# Improving a Binder for the DUF4262 Domain-Containing Protein

The target is a DUF4262 domain-containing protein from Actinomycetes.

Target sequence: MVIEDCVCLICSGSAPGRDGATVARVRKSGWSVLWVAGGLDFAYTIGLWHTFRRPEVAMFGLEGQGMQLWLNEYVDHGREHGWPGENEPFHGVIEDFPTQLRPVHDSWHDALFGTAYRFYRGAAVPFQQLVWPDREGRWPWAEGATASSRNRQAFSWLPVQEHPAGGWRLVGELEPGFPFPVGPDSWALTTRGLAAGARPIARVVLEEGCYDVLDERGYRADDLCLAFLGELVRRHPHLVGCADLADGQVAVSGEGQNWSRSSLSRPDRRNSARSWKRARPI

Starting binder sequence: MKILQVTLTRPNGYTATLNEKELQKILNKKTGKKTKLDDDMLKELVEFFEDNGFEVEVFELEV

Predicted starting complex, target first:
Amino acid sequence: MVIEDCVCLICSGSAPGRDGATVARVRKSGWSVLWVAGGLDFAYTIGLWHTFRRPEVAMFGLEGQGMQLWLNEYVDHGREHGWPGENEPFHGVIEDFPTQLRPVHDSWHDALFGTAYRFYRGAAVPFQQLVWPDREGRWPWAEGATASSRNRQAFSWLPVQEHPAGGWRLVGELEPGFPFPVGPDSWALTTRGLAAGARPIARVVLEEGCYDVLDERGYRADDLCLAFLGELVRRHPHLVGCADLADGQVAVSGEGQNWSRSSLSRPDRRNSARSWKRARPI
Amino acid sequence: MKILQVTLTRPNGYTATLNEKELQKILNKKTGKKTKLDDDMLKELVEFFEDNGFEVEVFELEV
Repeated sequence: MVIEDCVCLICSGSAPGRDGATVARVRKSGWSVLWVAGGLDFAYTIGLWHTFRRPEVAMFGLEGQGMQLWLNEYVDHGREHGWPGENEPFHGVIEDFPTQLRPVHDSWHDALFGTAYRFYRGAAVPFQQLVWPDREGRWPWAEGATASSRNRQAFSWLPVQEHPAGGWRLVGELEPGFPFPVGPDSWALTTRGLAAGARPIARVVLEEGCYDVLDERGYRADDLCLAFLGELVRRHPHLVGCADLADGQVAVSGEGQNWSRSSLSRPDRRNSARSWKRARPI
Repeated sequence: MKILQVTLTRPNGYTATLNEKELQKILNKKTGKKTKLDDDMLKELVEFFEDNGFEVEVFELEV
């Protein structure tokens, strides 16, 4: 497991590049907690190996600020009371509940821990998963454990190929063959009800490479949100009918989920370039 | 000159980097009017993105 002392950006004296915030937090506090938000939430530490020669720790499936709190509580617990062993329950992290540590199989590292990988300059460092039980104290693998607690946590001690069906899913496996000329990770301006799947799409605008996907209420400031195009296609599969929409065009949803296309009624080359002066001081 | 970029990330691996022009567009749509993108408004945009469930990383470089 231990390949040598530590070869991270700090120990090697390397320039941090895009990882400056991570380096600064590890220098200041000894570790950083990265929360990966969205529908498949997880969080993990960066710096425990550097500071303490302890595995990094990941946590899955809870509210992100809570996971950040509890990962910090775990580190404080280890510093004050000694670092817990794997596969043995311990208290002191989540109030009134035990937790336990399981080793993370190497096959998960590329999919989950990219920022830690960069921080350690490509060297493998060990990871553990901080596992939480359901409200009745049952572990995710136990008979009778709630489906919610079981399905929201990876079984990362198993190779990724052996992960239980219907459980936590790997990032990036969702949208092969995406039909748009841009990736499913392209952002779109939309509305809250539409993004949630509660309101149908009325029109789609493509201007200056940016998609606006709108319901019949249009651009209401109090309803605006941002989503990835792939998320919108998943909620509204007929959106794929706009995959050939050209820049400067609008598609309006018609009867029978067809699309009527037109050019923007007043194309504005200056608006697409936005001629505002910069407001930031030098 | 100043380079401003914001990277938005979801757990499913979706990530996008927005340049100052894109940030300005979103800000104007959010406020409903032409709005100067200053440090206070950048903070407002970061909060907006976080409220939408994104992990947000801001990169600024003065050249």

The structures and binding outcomes described here all came from computer models; none of them was measured in a laboratory.

## Trial 1: Arg10 to Gln

Against the target, the Arg10 to Gln variant was predicted to perform far worse than the parent sequence, meaning the best design so far, which here was the starting binder. Arg10 sat on the binder's first strand, where it lay against the target's Phe228 and Glu231 and formed a salt bridge with Glu231. With Gln10, the model could not settle on a reliable placement for the binder, so no new contacts can be read. Gln is polar but uncharged, so the loss of the charge pairing with Glu231 probably contributed. The parent sequence stayed unchanged.

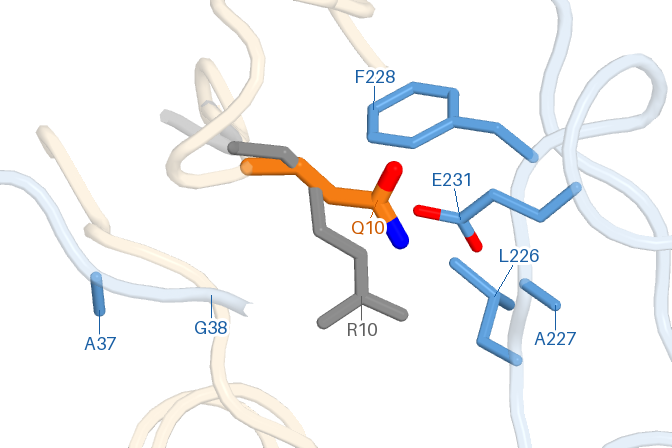
Binder edit Arg10 to Gln near target residues Phe228 and Glu231, with the old side chain in gray, the new one in orange and the target in blue. Only one of the repeated predictions is pictured each time, with dashes for its possible hydrogen bonds; the text counts only contacts that most of the models share.

## Trial 2: Tyr14 to Arg and Ala16 to Ser

Upon the paired edits Tyr14 to Arg and Ala16 to Ser, the complex with the target was predicted to form far more readily than with the parent sequence. Both residues sat on the binder's second strand. Tyr14 had rested on the target's Asp185, Phe228, Gly230 and Glu231. Arg14 kept Asp185 and Phe228 and added a salt bridge with Asp185. Ala16 had touched only Phe228; Ser16 kept that contact, and its side chain also hydrogen-bonded to the backbone of Asp185.

The binder shifted in the model, and its Lys25, on the first helix, gained a salt bridge and other contacts with the target's Glu208. A positive charge facing acidic Asp185 is a plausible part of the gain, but the edits came together, so neither can be given the credit. Both were carried forward, and the new parent sequence had Arg14 and Ser16.

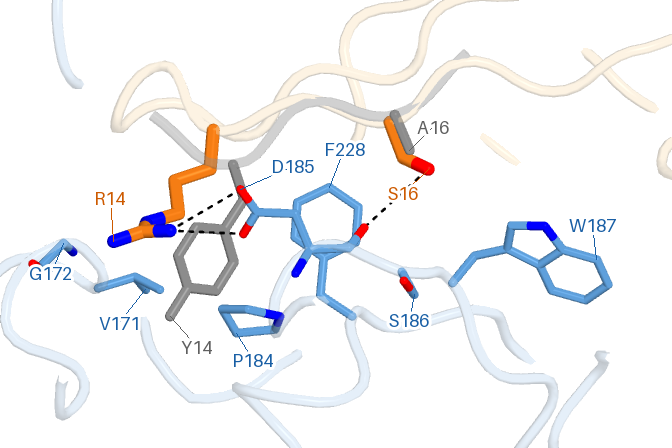
Binder edits Tyr14 to Arg and Ala16 to Ser near target residues Asp185 and Phe228.

## Trial 3: Arg10 to Val and Leu18 to Phe

If Arg10 to Val and Leu18 to Phe were introduced into the binder together, binding to the target was predicted to weaken greatly. In the parent sequence, Arg10 still touched Phe228 and paired with Glu231, while Leu18, on the second strand, lay against the target's Trp187. The model gave no dependable placement for the double variant. Val cannot form a salt bridge, which may have hurt, but the larger aromatic ring at position 18 could also have been at fault. The trial cannot separate them, and neither edit was kept.

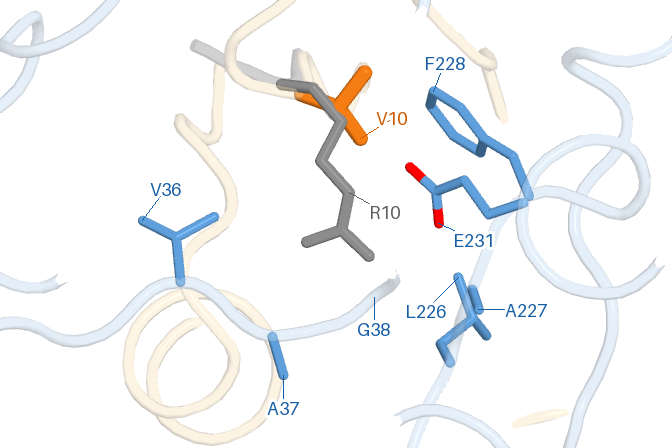
Binder edit Arg10 to Val near target residues Phe228 and Glu231.

## Trial 4: Glu22 to Gln

Against the target, the Glu22 to Gln variant was predicted to perform far worse than the parent sequence. Glu22 sat on the first helix, where it packed against the target's Trp187 and hydrogen-bonded to it. For Gln22, no trustworthy arrangement emerged. Gln is almost the same size as Glu and can still form hydrogen bonds, so the missing negative charge is the likeliest culprit. The contacts alone do not show why it should matter so much. Glu22 was retained.

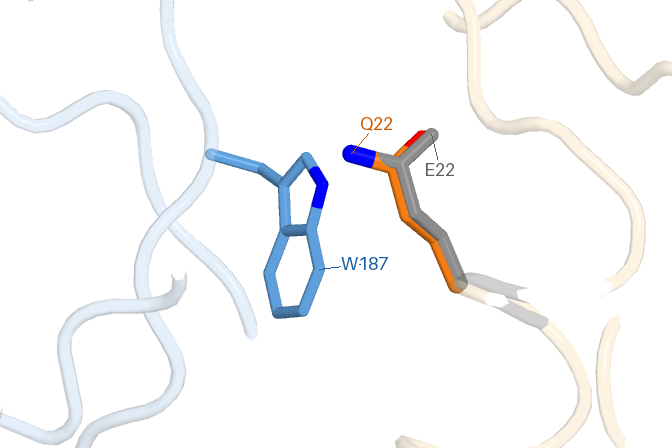
Binder edit Glu22 to Gln near target residue Trp187.

## Trial 5: Phe48 to Ile

Upon Phe48 to Ile, the complex with the target was predicted to form less readily than with the parent sequence. Phe48, on the second helix, had packed against the target's Leu224 and Cys225. Ile48 made only a faint contact with Leu224 and none with Cys225. The binder also shifted: Leu18 gained contact with Leu226, but Glu22 lost its hydrogen bond to Trp187, and Lys25 exchanged its hydrogen bond to the backbone of Glu208 for one to the backbone of Glu207. The smaller, non-aromatic side chain probably covered this greasy patch less well. Phe48 stayed in place.

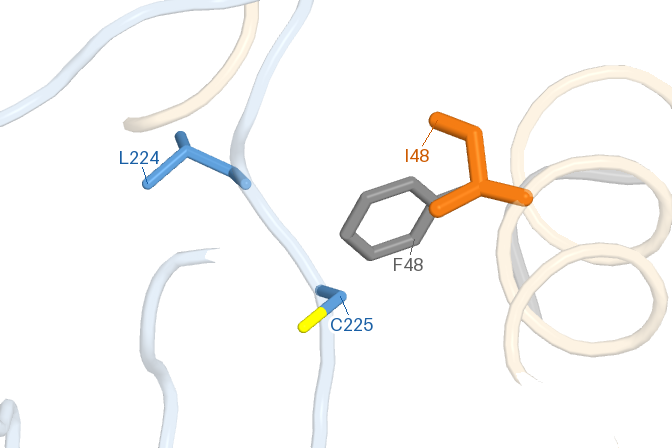
Binder edit Phe48 to Ile near target residues Leu224 and Cys225.

## Trial 6: Arg10 to Lys

If Arg10 to Lys was introduced into the binder, binding to the target was predicted to weaken. Unlike the earlier replacements at this position, Lys10 kept the positive charge, and the model retained both the packing on Phe228 and the salt bridge with Glu231. The contacts at position 10 therefore do not explain the decline. Elsewhere, the binder's Lys25 lost its contacts with Glu208 and formed a salt bridge with Asp212 instead, which may be part of the answer. Arg10 remained in the parent sequence.

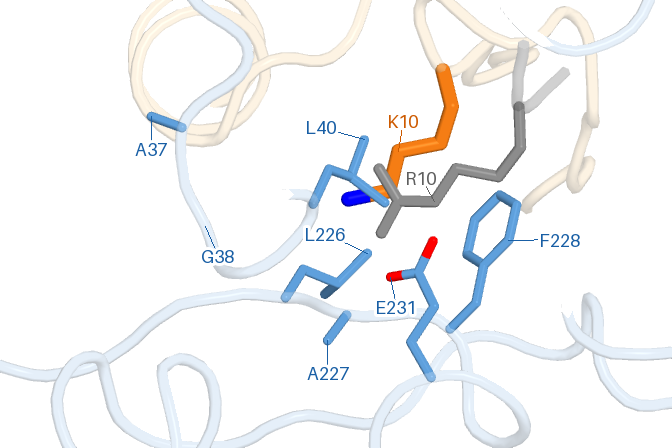
Binder edit Arg10 to Lys near target residues Phe228 and Glu231.

## Trial 7: Arg10 to Ala

Against the target, the Arg10 to Ala variant was predicted to perform far worse than the parent sequence. Ala has neither the charge to pair with Glu231 nor the length to replace Arg10's reach across Phe228. The model found no placement it could support with confidence. Losing both features at once is a reasonable explanation for the large drop. The edit was dropped.

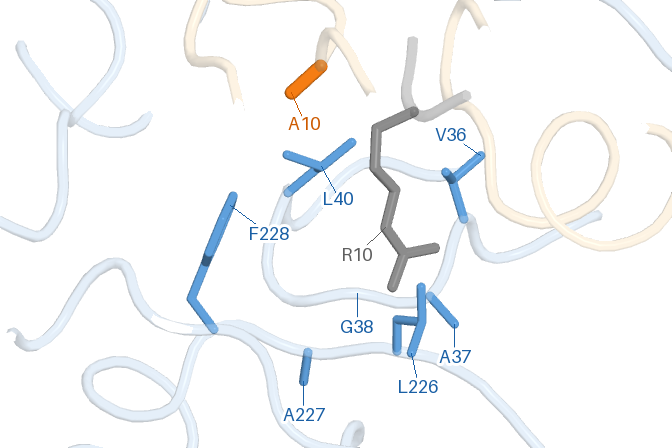
Binder edit Arg10 to Ala near target residues Phe228 and Leu226.

## Trial 8: Ser16 to Met

Upon Ser16 to Met, the complex with the target was predicted to form about as readily as with the parent sequence. Ser16 had touched Phe228 and hydrogen-bonded to the backbone of Asp185. Met16 gave up that hydrogen bond but packed on Trp187, Leu226 and Phe228. The binder shifted, and Arg14 gained a hydrogen bond to the backbone of Pro184. The broader greasy contact may have offset the lost polar one. With no clear advantage, Met16 was not carried forward.

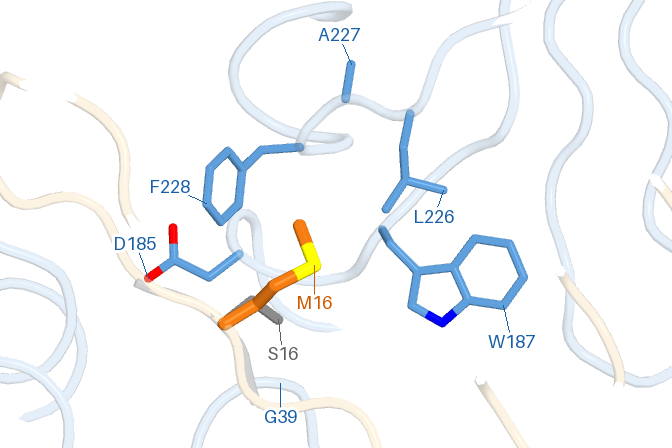
Binder edit Ser16 to Met near target residues Asp185, Trp187, Leu226 and Phe228.

## Trial 9: Gly53 to Ile

If Gly53 to Ile was introduced into the binder, binding to the target was predicted to weaken greatly. Gly53 sat in the loop after the second helix and had no steady contact with the target. Its neighbors did: Asn52 touched Cys225 and hydrogen-bonded to the backbone of Leu226, and Phe54 packed on Leu226 and Phe228. No reliable complex was modelled with Ile53. Since Gly53 touched nothing, contacts do not explain the result; a bulky side chain may have disturbed a loop that needs glycine's flexibility. Gly53 was kept.

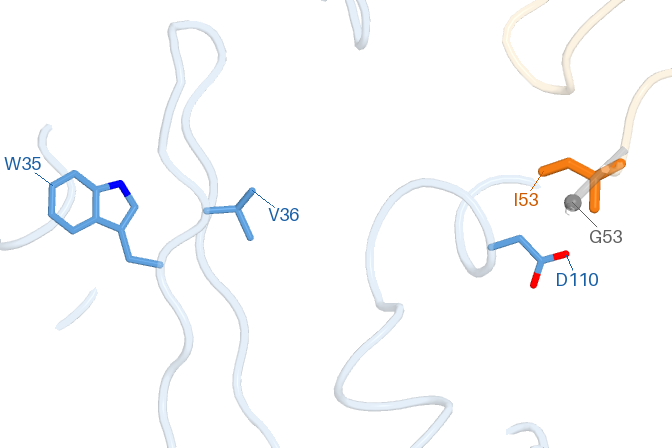
Binder edit Gly53 to Ile near target residues Trp35, Val36 and Asp110.

## Trial 10: Arg10 to His

Against the target, the Arg10 to His variant was predicted to perform far worse than the parent sequence. Arg10 again stood to lose its contact with Phe228 and its salt bridge with Glu231, and the model offered no credible placement with His10. His is shorter than Arg and mostly uncharged at neutral pH, so it is probably a poor partner for Glu231. Arg10 stayed.

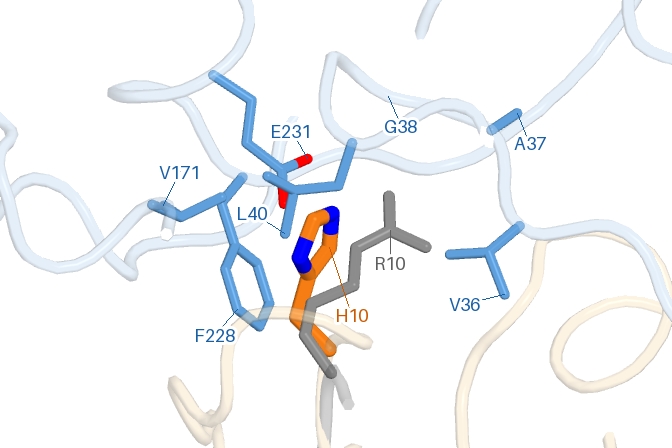
Binder edit Arg10 to His near target residues Phe228 and Glu231.

## Trial 11: Arg14 to Tyr and Glu50 to Lys

Upon Arg14 to Tyr and Glu50 to Lys together, the complex with the target was predicted to form far less readily than with the parent sequence. Tyr14 hydrogen-bonded to the target's Glu175 and packed on Pro184, Asp185, Phe228 and Glu231, but the salt bridge between Arg14 and Asp185 was gone. Residue 50, on the second helix, had no steady target contact before or after.

The binder shifted, and Ser16 lost its hydrogen bond to the backbone of Asp185, while Lys25 lost part of its hold on Glu208. The lost charge pairing at position 14 probably hurt, but a contribution from Lys50 cannot be ruled out. Neither edit was adopted.

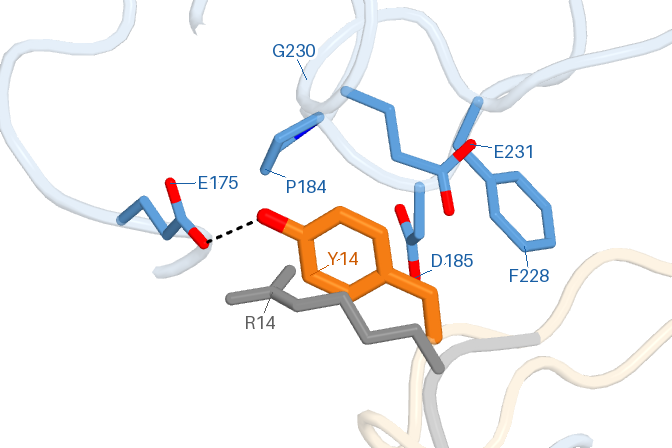
Binder edit Arg14 to Tyr near target residues Glu175, Pro184, Asp185 and Phe228.

## Trial 12: Lys29 to Glu

If Lys29 to Glu was introduced into the binder, binding to the target was predicted to weaken greatly. Lys29, on the first helix, had packed on the target's Leu189 and formed a salt bridge with Asp212. With Glu29, no convincing complex was found. Reversing the charge beside acidic Asp212, with Glu207 also close by, would be expected to replace attraction with repulsion. Lys29 was retained.

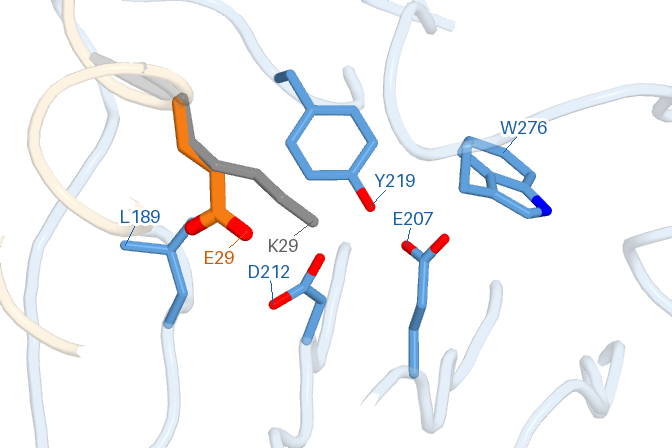
Binder edit Lys29 to Glu near target residues Leu189, Glu207 and Asp212.

## Trial 13: Arg10 to Lys and Glu22 to Gln

Against the target, the variant with Arg10 to Lys and Glu22 to Gln was predicted to perform far worse than the parent sequence. Arg10 had paired with Glu231, and Glu22 had hydrogen-bonded to Trp187; the model could not place the double variant dependably. Each edit had already been predicted to weaken binding alone, Glu22 to Gln severely. Keeping a positive charge at position 10 evidently did not make up for the change at position 22. Both edits were set aside.

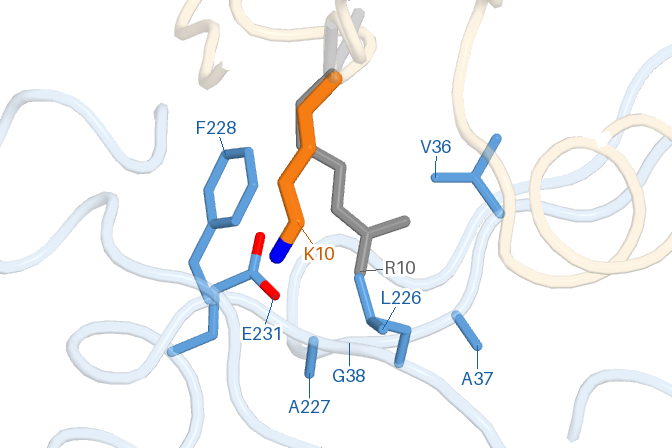
Binder edit Arg10 to Lys, from the double variant, near target residues Phe228 and Glu231.

## Trial 14: Lys25 to Tyr

Upon Lys25 to Tyr, the complex with the target was predicted to form more readily than with the parent sequence. Lys25, on the first helix, had held Glu208 through a salt bridge and a hydrogen bond to its backbone, and had also packed on Cys210. Tyr25 gave up the salt bridge but hydrogen-bonded to Glu207 and Asp212, and packed on both of them as well as on Glu208 and Cys210.

The binder shifted, and Lys29 moved its salt bridge from Asp212 to Glu207. An aromatic ring with a polar hydroxyl can both pack and hydrogen-bond, which probably suits this mixed patch. Tyr25 was carried forward.

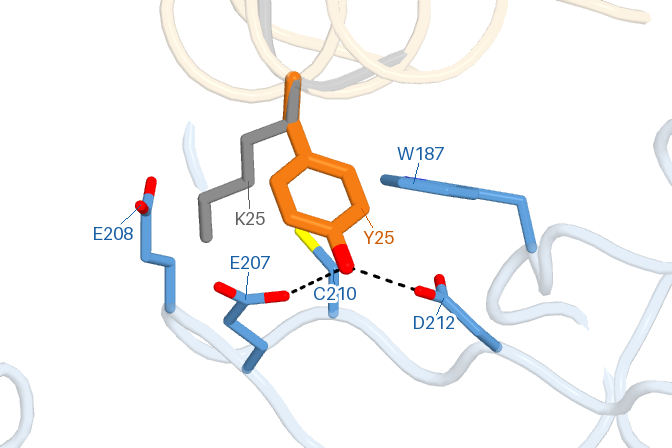
Binder edit Lys25 to Tyr near target residues Glu207, Glu208, Cys210 and Asp212.

## The best design

The best design overall was the one from Trial 14. It combined Tyr14 to Arg, Ala16 to Ser and Lys25 to Tyr, and was predicted to bind far better than the starting binder.

Final binder sequence: MKILQVTLTRPNGRTSTLNEKELQYILNKKTGKKTKLDDDMLKELVEFFEDNGFEVEVFELEV

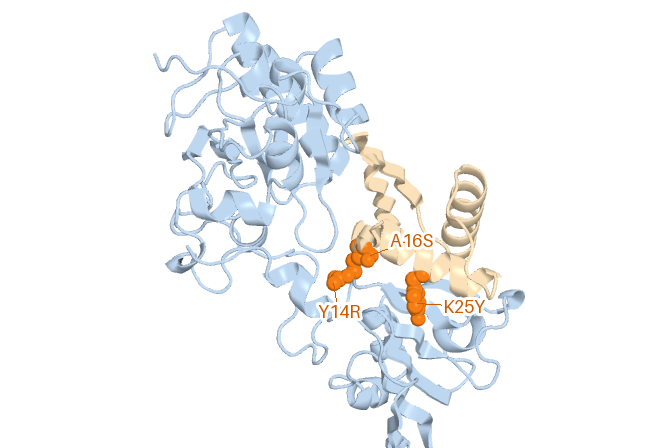
The whole final complex, with the target in pale blue, the binder in pale orange and the side chains that differ from the start as orange spheres.

## What this target wants from a binder

The predictions favor a binder that matches the target's acidic residues with well-placed positive charges and covers its greasy surface with hydrophobic side chains.

Position 10 favored Arg, facing Glu231 and Phe228. Lys was predicted to be weaker even with its charge intact, and Gln, Ala and His were much weaker. Val also failed, though only alongside a change at Leu18. At position 14, Arg beside Asp185 looked better than Tyr, but both comparisons included a second edit, so that lesson is tentative. Position 16 tolerated either Ser or Met.

On the first helix, the predictions favored keeping Glu22 against Trp187, and a Tyr at position 25 that can both pack and hydrogen-bond among Glu207, Glu208, Cys210 and Asp212. Position 29 favored a positive charge; a negative one there is best avoided.

On the second helix, a large aromatic side chain at position 48 suited Leu224 and Cys225 better than Ile. Gly53 is best left alone, even though it touches nothing. Ile26, Phe49, Asn52 and Phe54 also contacted the target in the final model, but they were never varied, so their importance remains untested.